# Side-chain preferences of a minibinder against a DUF1364 domain-containing protein

Target, a DUF1364 domain-containing protein: MSAPKMTKARKLAKGQPCMIRIPGICNGNPETTVLAHYRLAGYSGTGMKPPDEMGAWACSACHDVVDGRVRPKYSWISGGDGSLLSSDRFSSGAIKLMHAEGVMRTQQAIREMGR

Starting binder, 81 residues: EPIKAKYDKKTKKLTVTDKDGEVVLVLQLDNATVEQDGDTVTVKSKYKNPETIAVYDGKMVTVTHTAKDGDVRTLILESAQ

Co-folded model of the target and the binder:
Amino acid sequence: MSAPKMTKARKLAKGQPCMIRIPGICNGNPETTVLAHYRLAGYSGTGMKPPDEMGAWACSACHDVVDGRVRPKYSWISGGDGSLLSSDRFSSGAIKLMHAEGVMRTQQAIREMGR
Amino acid sequence: EPIKAKYDKKTKKLTVTDKDGEVVLVLQLDNATVEQDGDTVTVKSKYKNPETIAVYDGKMVTVTHTAKDGDVRTLILESAQ
């Protein structure tokens, strides 16, 4: 059996701009860009994988967040007493929206390239 | 004492210290450079697509991502009241 293959869409992602663009997380490094597949809610539990058309060009930092390996955290002052707070500024829903917007931007960019 | 900003390339952590020497802001940004103009600290990412600019003005941080295609996304971080 062959190893899992690098599809044309997955190969295309390297060198491309990040389309997810999470503020304060996105590193913008095109050398790290991969195709990050978006999973639609409501699919059966049969193990279906999202198609490459549901993929977004994502830098390594944004990829880790949308895949759920990393939660974005921000630290800032708590009203001037010198205390620091660490908090997640984006709900899981907001992260999913940025991922989905990234898919739309990615698929439009691919269409503009004639592919 | 001026507001001070320090960026550590190893941890990718920007730390801003106020006039009293207290840390008031910590962000993690990849490969950033730091500029300070009075009480305003501006942090820019190395990479330009998208470009990240974070501005601390003593009250809030505005993080802006600007892509070559003109899309802009903004996050505002404020202290709790």

The site centred on target loop residues between Gly15 and Asn29, with helical Met98, Glu101 and Arg105 nearby. The starting binder met it mainly through strands 7 and 8 and the loop joining them. All structures and outcomes here were computed, not measured. Each variant was compared with the parent sequence, meaning the best design up to that point, and replaced it only by ranking higher.

## The strands facing the target loop

Val63→Gly removed a strand 7 side chain that rested on target Pro23. The variant ranked lower. It had no reliable pose, perhaps because glycine gave up a nonpolar contact and loosened the strand.

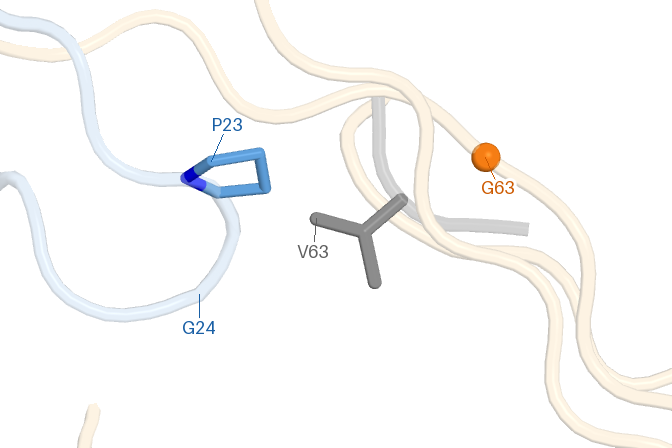
Val63→Gly overlaid on the parent pose, with the old side chain gray, the new residue orange, and target Pro23 and Gly24 blue. Only one of the repeated predictions is pictured each time, with dashes for its possible hydrogen bonds; the text counts only contacts that most of the models share.

Pro50→Ala/Arg73→Leu changed a strand 6 proline that grazed target Gly28, along with a strand 8 arginine. On the target, that arginine hydrogen-bonded to the Ile20 backbone, lay against Pro23 and Met98, and formed a salt bridge with Glu101, close to the like charge of Arg105. The pair ranked lower and could not be placed confidently. Losing the arginine's polar bonds was a plausible cause, though this variant did not separate the edits.

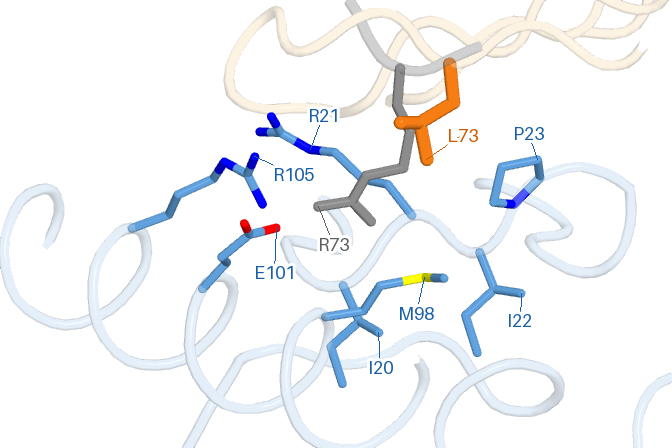
Arg73→Leu on the parent pose, near target Ile20, Pro23, Met98 and Glu101.

Tyr47→Ser shortened a strand 5 residue that only brushed target Asn27. It ranked lower, leaving the pose uncertain. The aromatic ring may have contributed more to the binding surface or the fold than its light contact suggested.

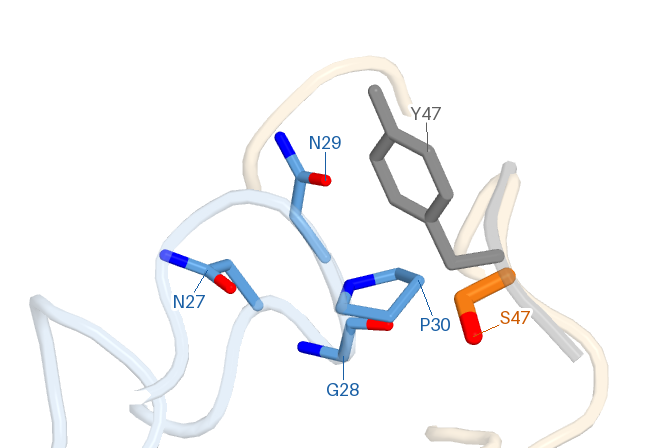
Tyr47→Ser on the parent pose, beside target Asn27 through Pro30.

Leu27→Ile altered a strand 3 residue with no consistent target contact. This variant ranked higher and became the parent sequence. The isoleucine lay against target Gly24, so its branching probably brought nonpolar surface closer to the backbone that glycine leaves exposed.

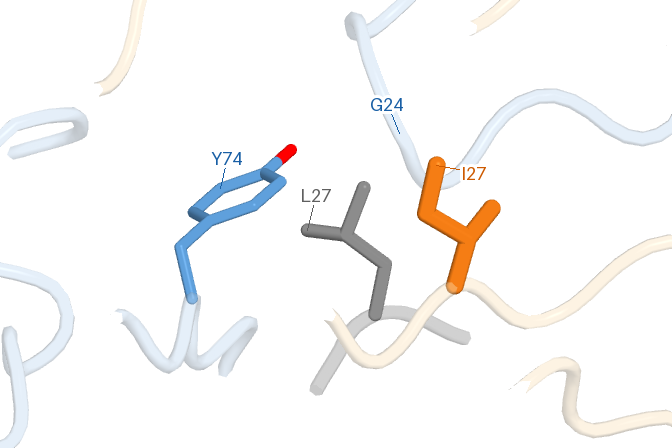
Leu27→Ile with target Gly24 and Tyr74.

Asn49→Thr replaced a binder loop residue that sat against target Pro17. The result ranked lower, with no dependable pose. Threonine branches next to the backbone, which may have suited this loop poorly.

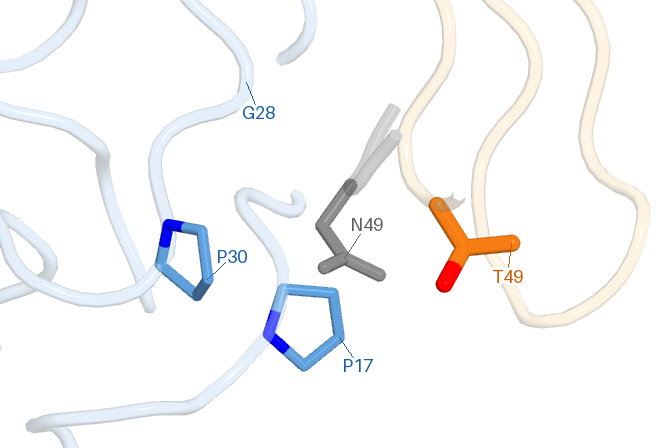
Asn49→Thr on the parent pose, near target Pro17, Gly28 and Pro30.

## Strand 8 and the periphery

Arg73→Tyr exchanged the arginine contacting target Ile20, Pro23 and Glu101 for an aromatic residue. It ranked far lower and yielded no trustworthy placement. A rigid, neutral tyrosine presumably could not replace a flexible cation that reached both a backbone carbonyl and a carboxylate.

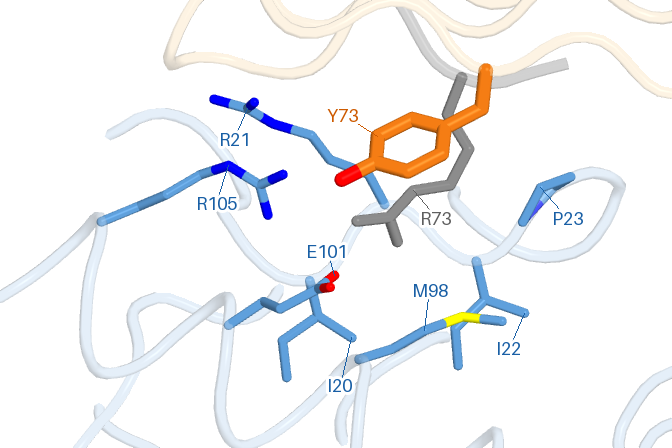
Arg73→Tyr on the parent pose, among target Ile20, Pro23, Glu101 and Arg105.

Asp18→Asn neutralised a binder loop residue that had no lasting contact with the target. The variant ranked far higher, and the edit was carried forward. Asn18 made no steady contact either, but the pose shifted: binder Pro50 traded target Arg21 for Gly28, and binder Leu75 left target Phe90. These contacts did not explain the size of the gain, which may have come indirectly from charge or loop conformation.

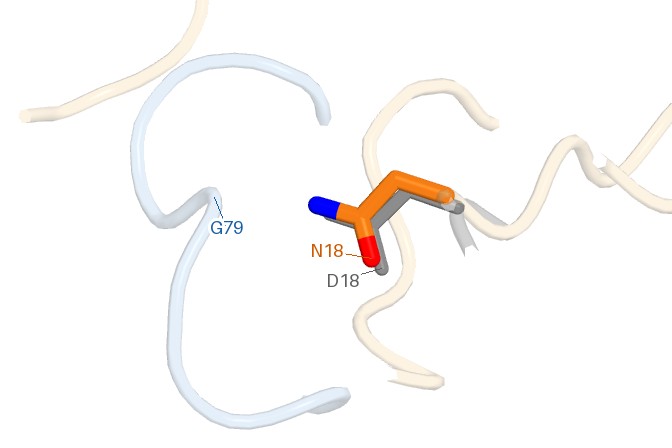
Asp18→Asn with target Gly79.

Val61→Lys/Glu78→Tyr changed a strand 7 residue and a loop residue, neither in regular contact with the target. Together they ranked far lower. No clear pose emerged to explain why, though a less stable strand or a more positive binder could have contributed.

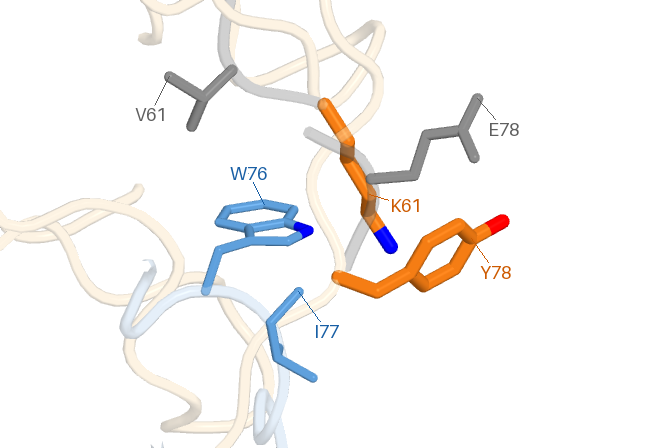
Val61→Lys/Glu78→Tyr on the parent pose, near target Trp76 and Ile77.

## The surface from target Pro17 to Gly28

In Pro50→Met/Val63→Ile, the outgoing proline lay against target Cys26 and Gly28, while the valine skimmed target Gly24. This combination ranked far lower. In a shifted pose, Met50 kept both of the proline's partners and Ile63 met target Gly24 more fully. The contacts gave no evident reason for the drop, and neither edit could be blamed alone.

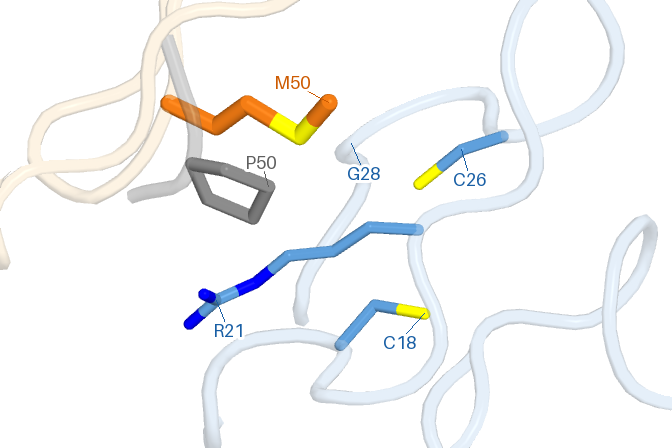
Pro50→Met with target Cys18, Arg21, Cys26 and Gly28.

Asn49→Phe put an aromatic ring at the loop position touching target Pro17. It ranked far lower. The binder moved, and Phe49 only grazed target Gly28. Binder Leu77 gained target Tyr74, but binder His65 lost its hydrogen bond to the target Gly24 backbone, and binder Asp71 stopped packing against target Arg21. In this parent sequence, accommodating the ring apparently cost central contacts.

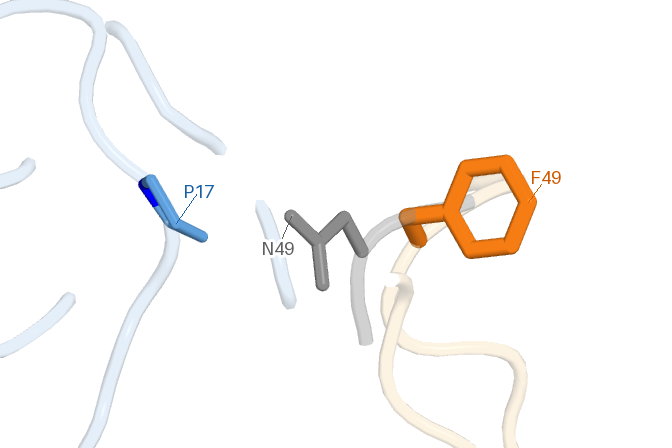
Asn49→Phe with target Pro17.

## The polar contacts around target Arg21

Arg73→Leu, now made alone, removed the side chain that bonded to the target's Ile20 backbone, leaned on its Arg21 and paired with its Glu101. The variant ranked far lower and lacked a reliable pose. Together with the tyrosine result, this suggested that nonpolar bulk could not substitute for the arginine's polar bonds.

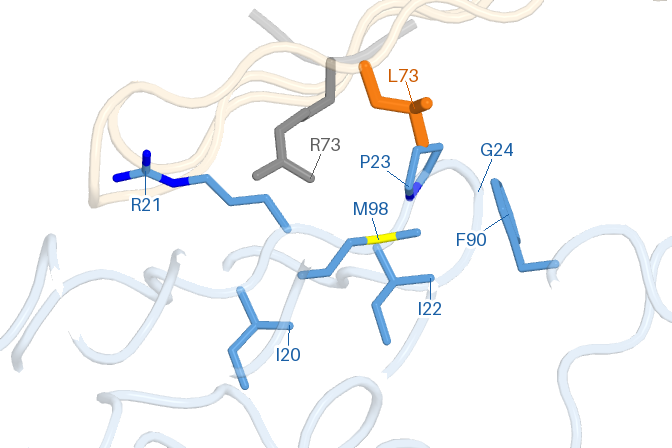
Arg73→Leu on the parent pose, near target Ile20, Arg21, Pro23 and Met98.

His65→Val replaced a strand 7 residue that touched target Pro23 and Cys26 and hydrogen-bonded to the Gly24 backbone. The ranking was about unchanged, so the parent sequence kept histidine. Val65 rested on target Arg21 and Pro23 in a shifted pose. Binder Pro50 exchanged target Cys26 for Cys18 and Arg21, binder Val23 reached target Ile77, and binder Asn49 left target Pro17. New packing may have balanced the losses.

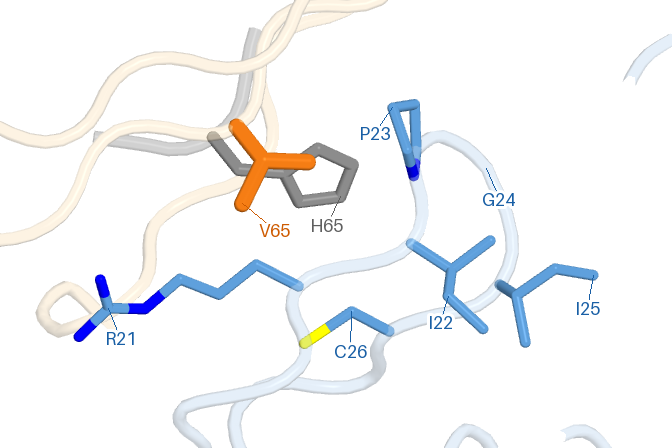
His65→Val beside target Arg21 through Cys26.

Asp71→Val/Ala80→Leu removed a strand 8 carboxylate that bridged target Arg21 and Arg105, and enlarged a loop residue that just reached target Ser78. The pair ranked far lower, with its placement unresolved. Leaving those arginines without the aspartate was the likelier cause, although the leucine could also have mattered.

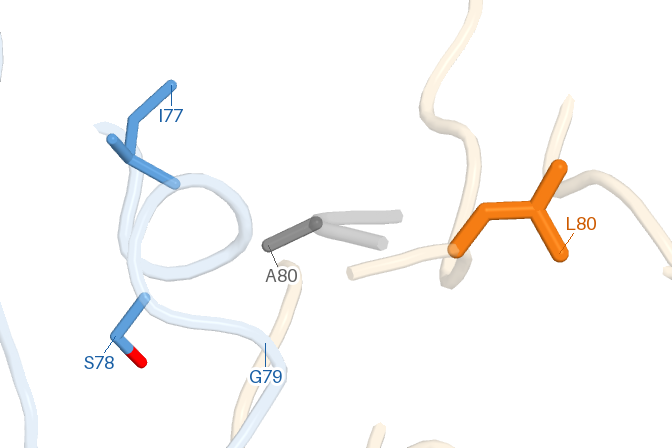
Ala80→Leu on the parent pose, near target Ile77, Ser78 and Gly79.

Pro50→Ser/Ala67→Glu changed the proline against target Cys26 and Gly28 and a strand 7 alanine against target Arg21. It ranked lower. Ser50 hydrogen-bonded to the target Gly28 backbone, Glu67 formed a salt bridge with target Arg21, and binder Leu25 reached target Gly24. However, the pose moved, separating binder His65 from target Pro23 and breaking hydrogen bonds from binder His65 and Tyr47 to target Gly24 and Asn29, respectively. The new bonds seemingly did not repay those losses.

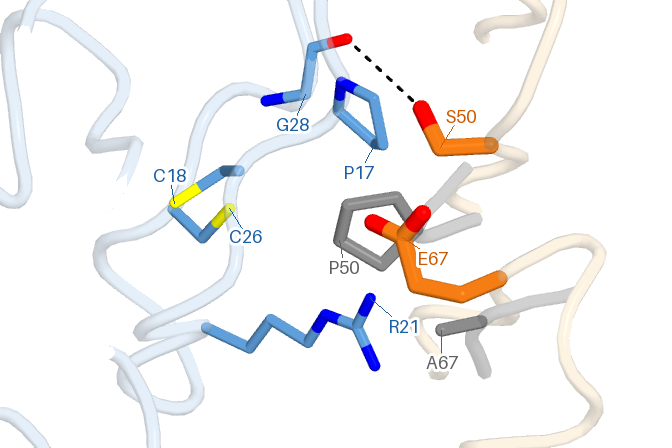
Pro50→Ser/Ala67→Glu with target Arg21, Cys26 and Gly28.

## The edge near target Pro17 and Pro30

Tyr47→Gln replaced a ring that by now lay across target Gly28, Asn29 and Pro30 and hydrogen-bonded to Asn29. The variant ranked far lower and gave no convincing pose. Glutamine, like serine, could offer hydrogen bonds, so the missing feature was probably tyrosine's broad face or its reach.

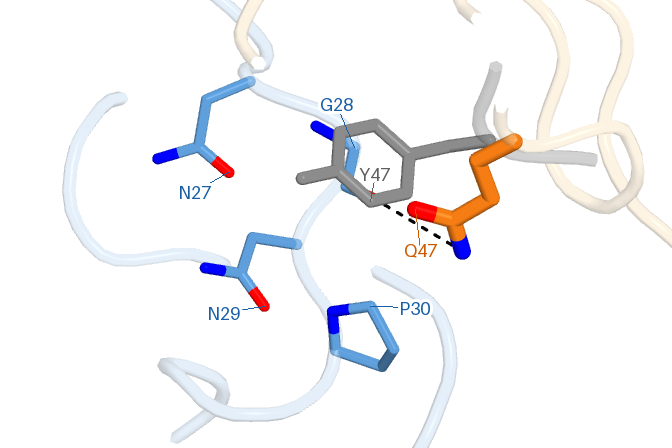
Tyr47→Gln beside target Asn27 through Pro30.

Asn49→Phe/Pro50→Met changed adjacent residues, the first touching target Pro17 and the second target Cys26 and Gly28. The pair ranked higher and became the parent sequence. In a shifted pose, Phe49 nestled against target Gln16, Pro17 and Pro30, and Met50 against target Arg21 and Gly28, although binder Tyr47 lost its hydrogen bond to target Asn29.

Since Phe49 alone had ranked far lower, its effect depended on its neighbour. Replacing the binder's proline may have freed the backbone to present the ring to the target's prolines, which generally make good partners for aromatic faces.

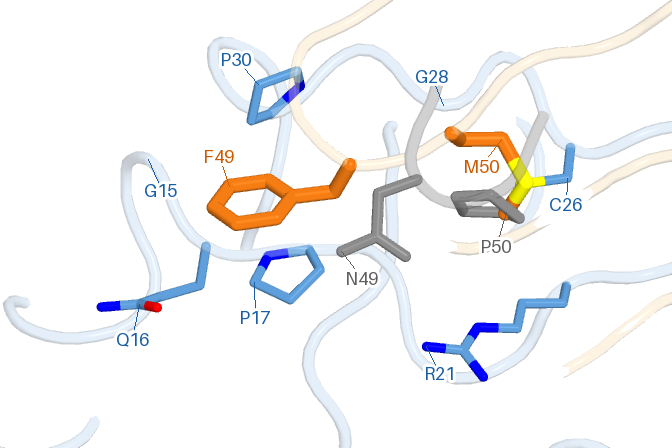
Asn49→Phe/Pro50→Met with target Gln16, Pro17, Arg21, Gly28 and Pro30.

Phe49→Thr/Ala67→Thr took that ring away from target Gln16, Pro17 and Pro30 and enlarged the alanine against target Arg21. This variant ranked far lower, without a well-defined pose. Lost aromatic packing, crowding near the arginine, or both could have been responsible.

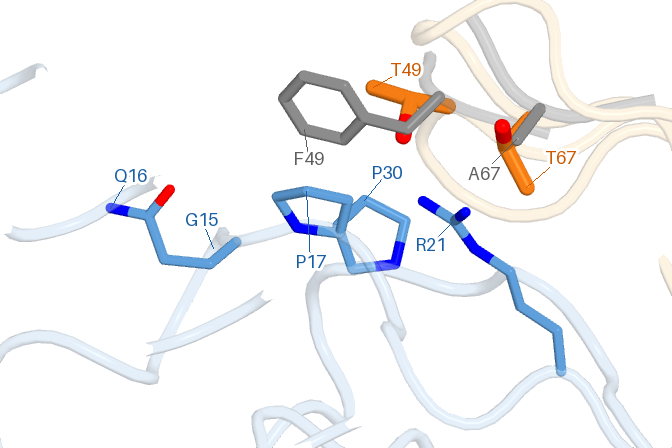
Phe49→Thr/Ala67→Thr on the parent pose, near target Gln16, Pro17, Arg21 and Pro30.

## The hairpin of strands 7 and 8

Ala67→Thr alone changed only the small residue against target Arg21. It too ranked far lower. Thr67 kept that contact, but the binder shifted, so its Met50 gained target Cys26 while its Phe49 lost target Gln16 and Pro30. The larger side chain may have levered the ring out of position.

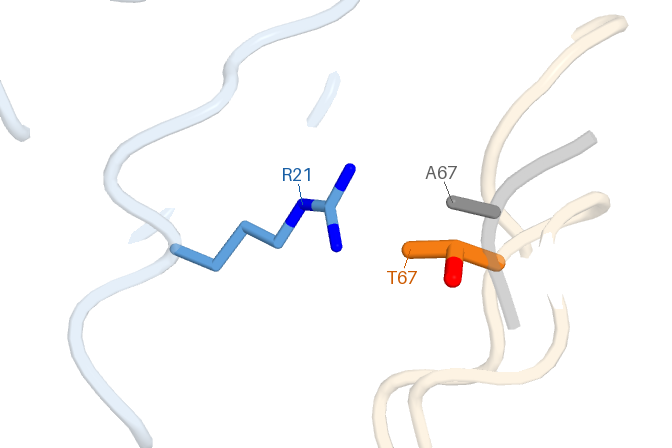
Ala67→Thr with target Arg21.

Asp69→Thr/Arg73→Lys removed a loop salt bridge to target Arg21 and swapped one cation for another. The outgoing arginine hydrogen-bonded to the target backbone at Ile20 and Arg21, touched Pro23 and paired with Glu101. The variant ranked far lower and could not be positioned reliably. Lysine kept the charge but lacked arginine's planar array of hydrogen-bond donors, a possible cost that could not be separated from the loss of the aspartate.

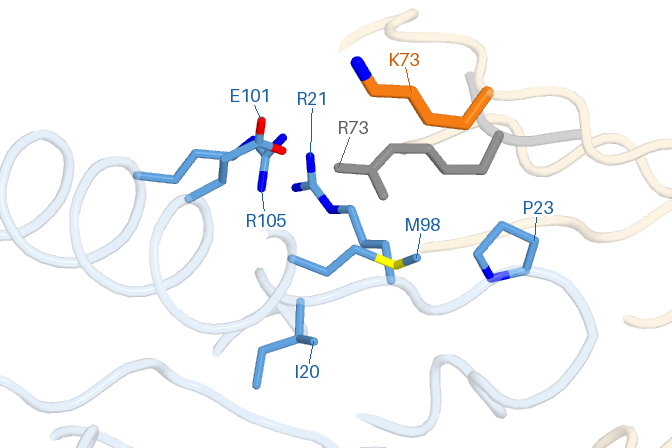
Arg73→Lys on the parent pose, near target Ile20, Arg21, Pro23 and Glu101.

## What this target wants from a binder

The best design carried Asp18→Asn/Leu27→Ile/Asn49→Phe/Pro50→Met. It ranked far higher than the start, and its interface was confidently predicted.

Its sequence: EPIKAKYDKKTKKLTVTNKDGEVVLVIQLDNATVEQDGDTVTVKSKYKFMETIAVYDGKMVTVTHTAKDGDVRTLILESAQ

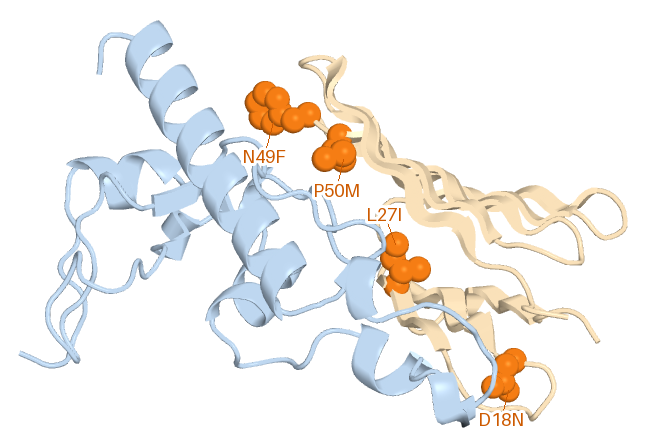
The whole final complex, with the target pale blue, the binder pale orange, and side chains that differ from the start as orange spheres.

The predictions favoured a charged centre, with binder Arg73 reaching the target loop's backbone and Glu101. Binder Asp69 and Asp71 paired with target Arg21, the latter also with target Arg105, though neither aspartate was edited alone. Beside them, binder position 67 did best as a small alanine.

Around that centre, the predictions favoured aromatic and nonpolar cover for the target's prolines and glycines. On the binder, this meant Tyr47, Phe49 together with Met50, and Ile27, with Val63 retained and the unedited Leu75 resting on target Pro23. Binder position 65 accepted histidine or valine, and position 18 did far better as asparagine than as aspartate despite making no steady contact.

The predictions argued against replacing binder Arg73 with leucine or tyrosine, removing the ring at 47, enlarging 67, or introducing Phe49 while keeping Pro50. Added contacts, even a salt bridge, did not ensure a higher rank when the binder shifted and gave up others.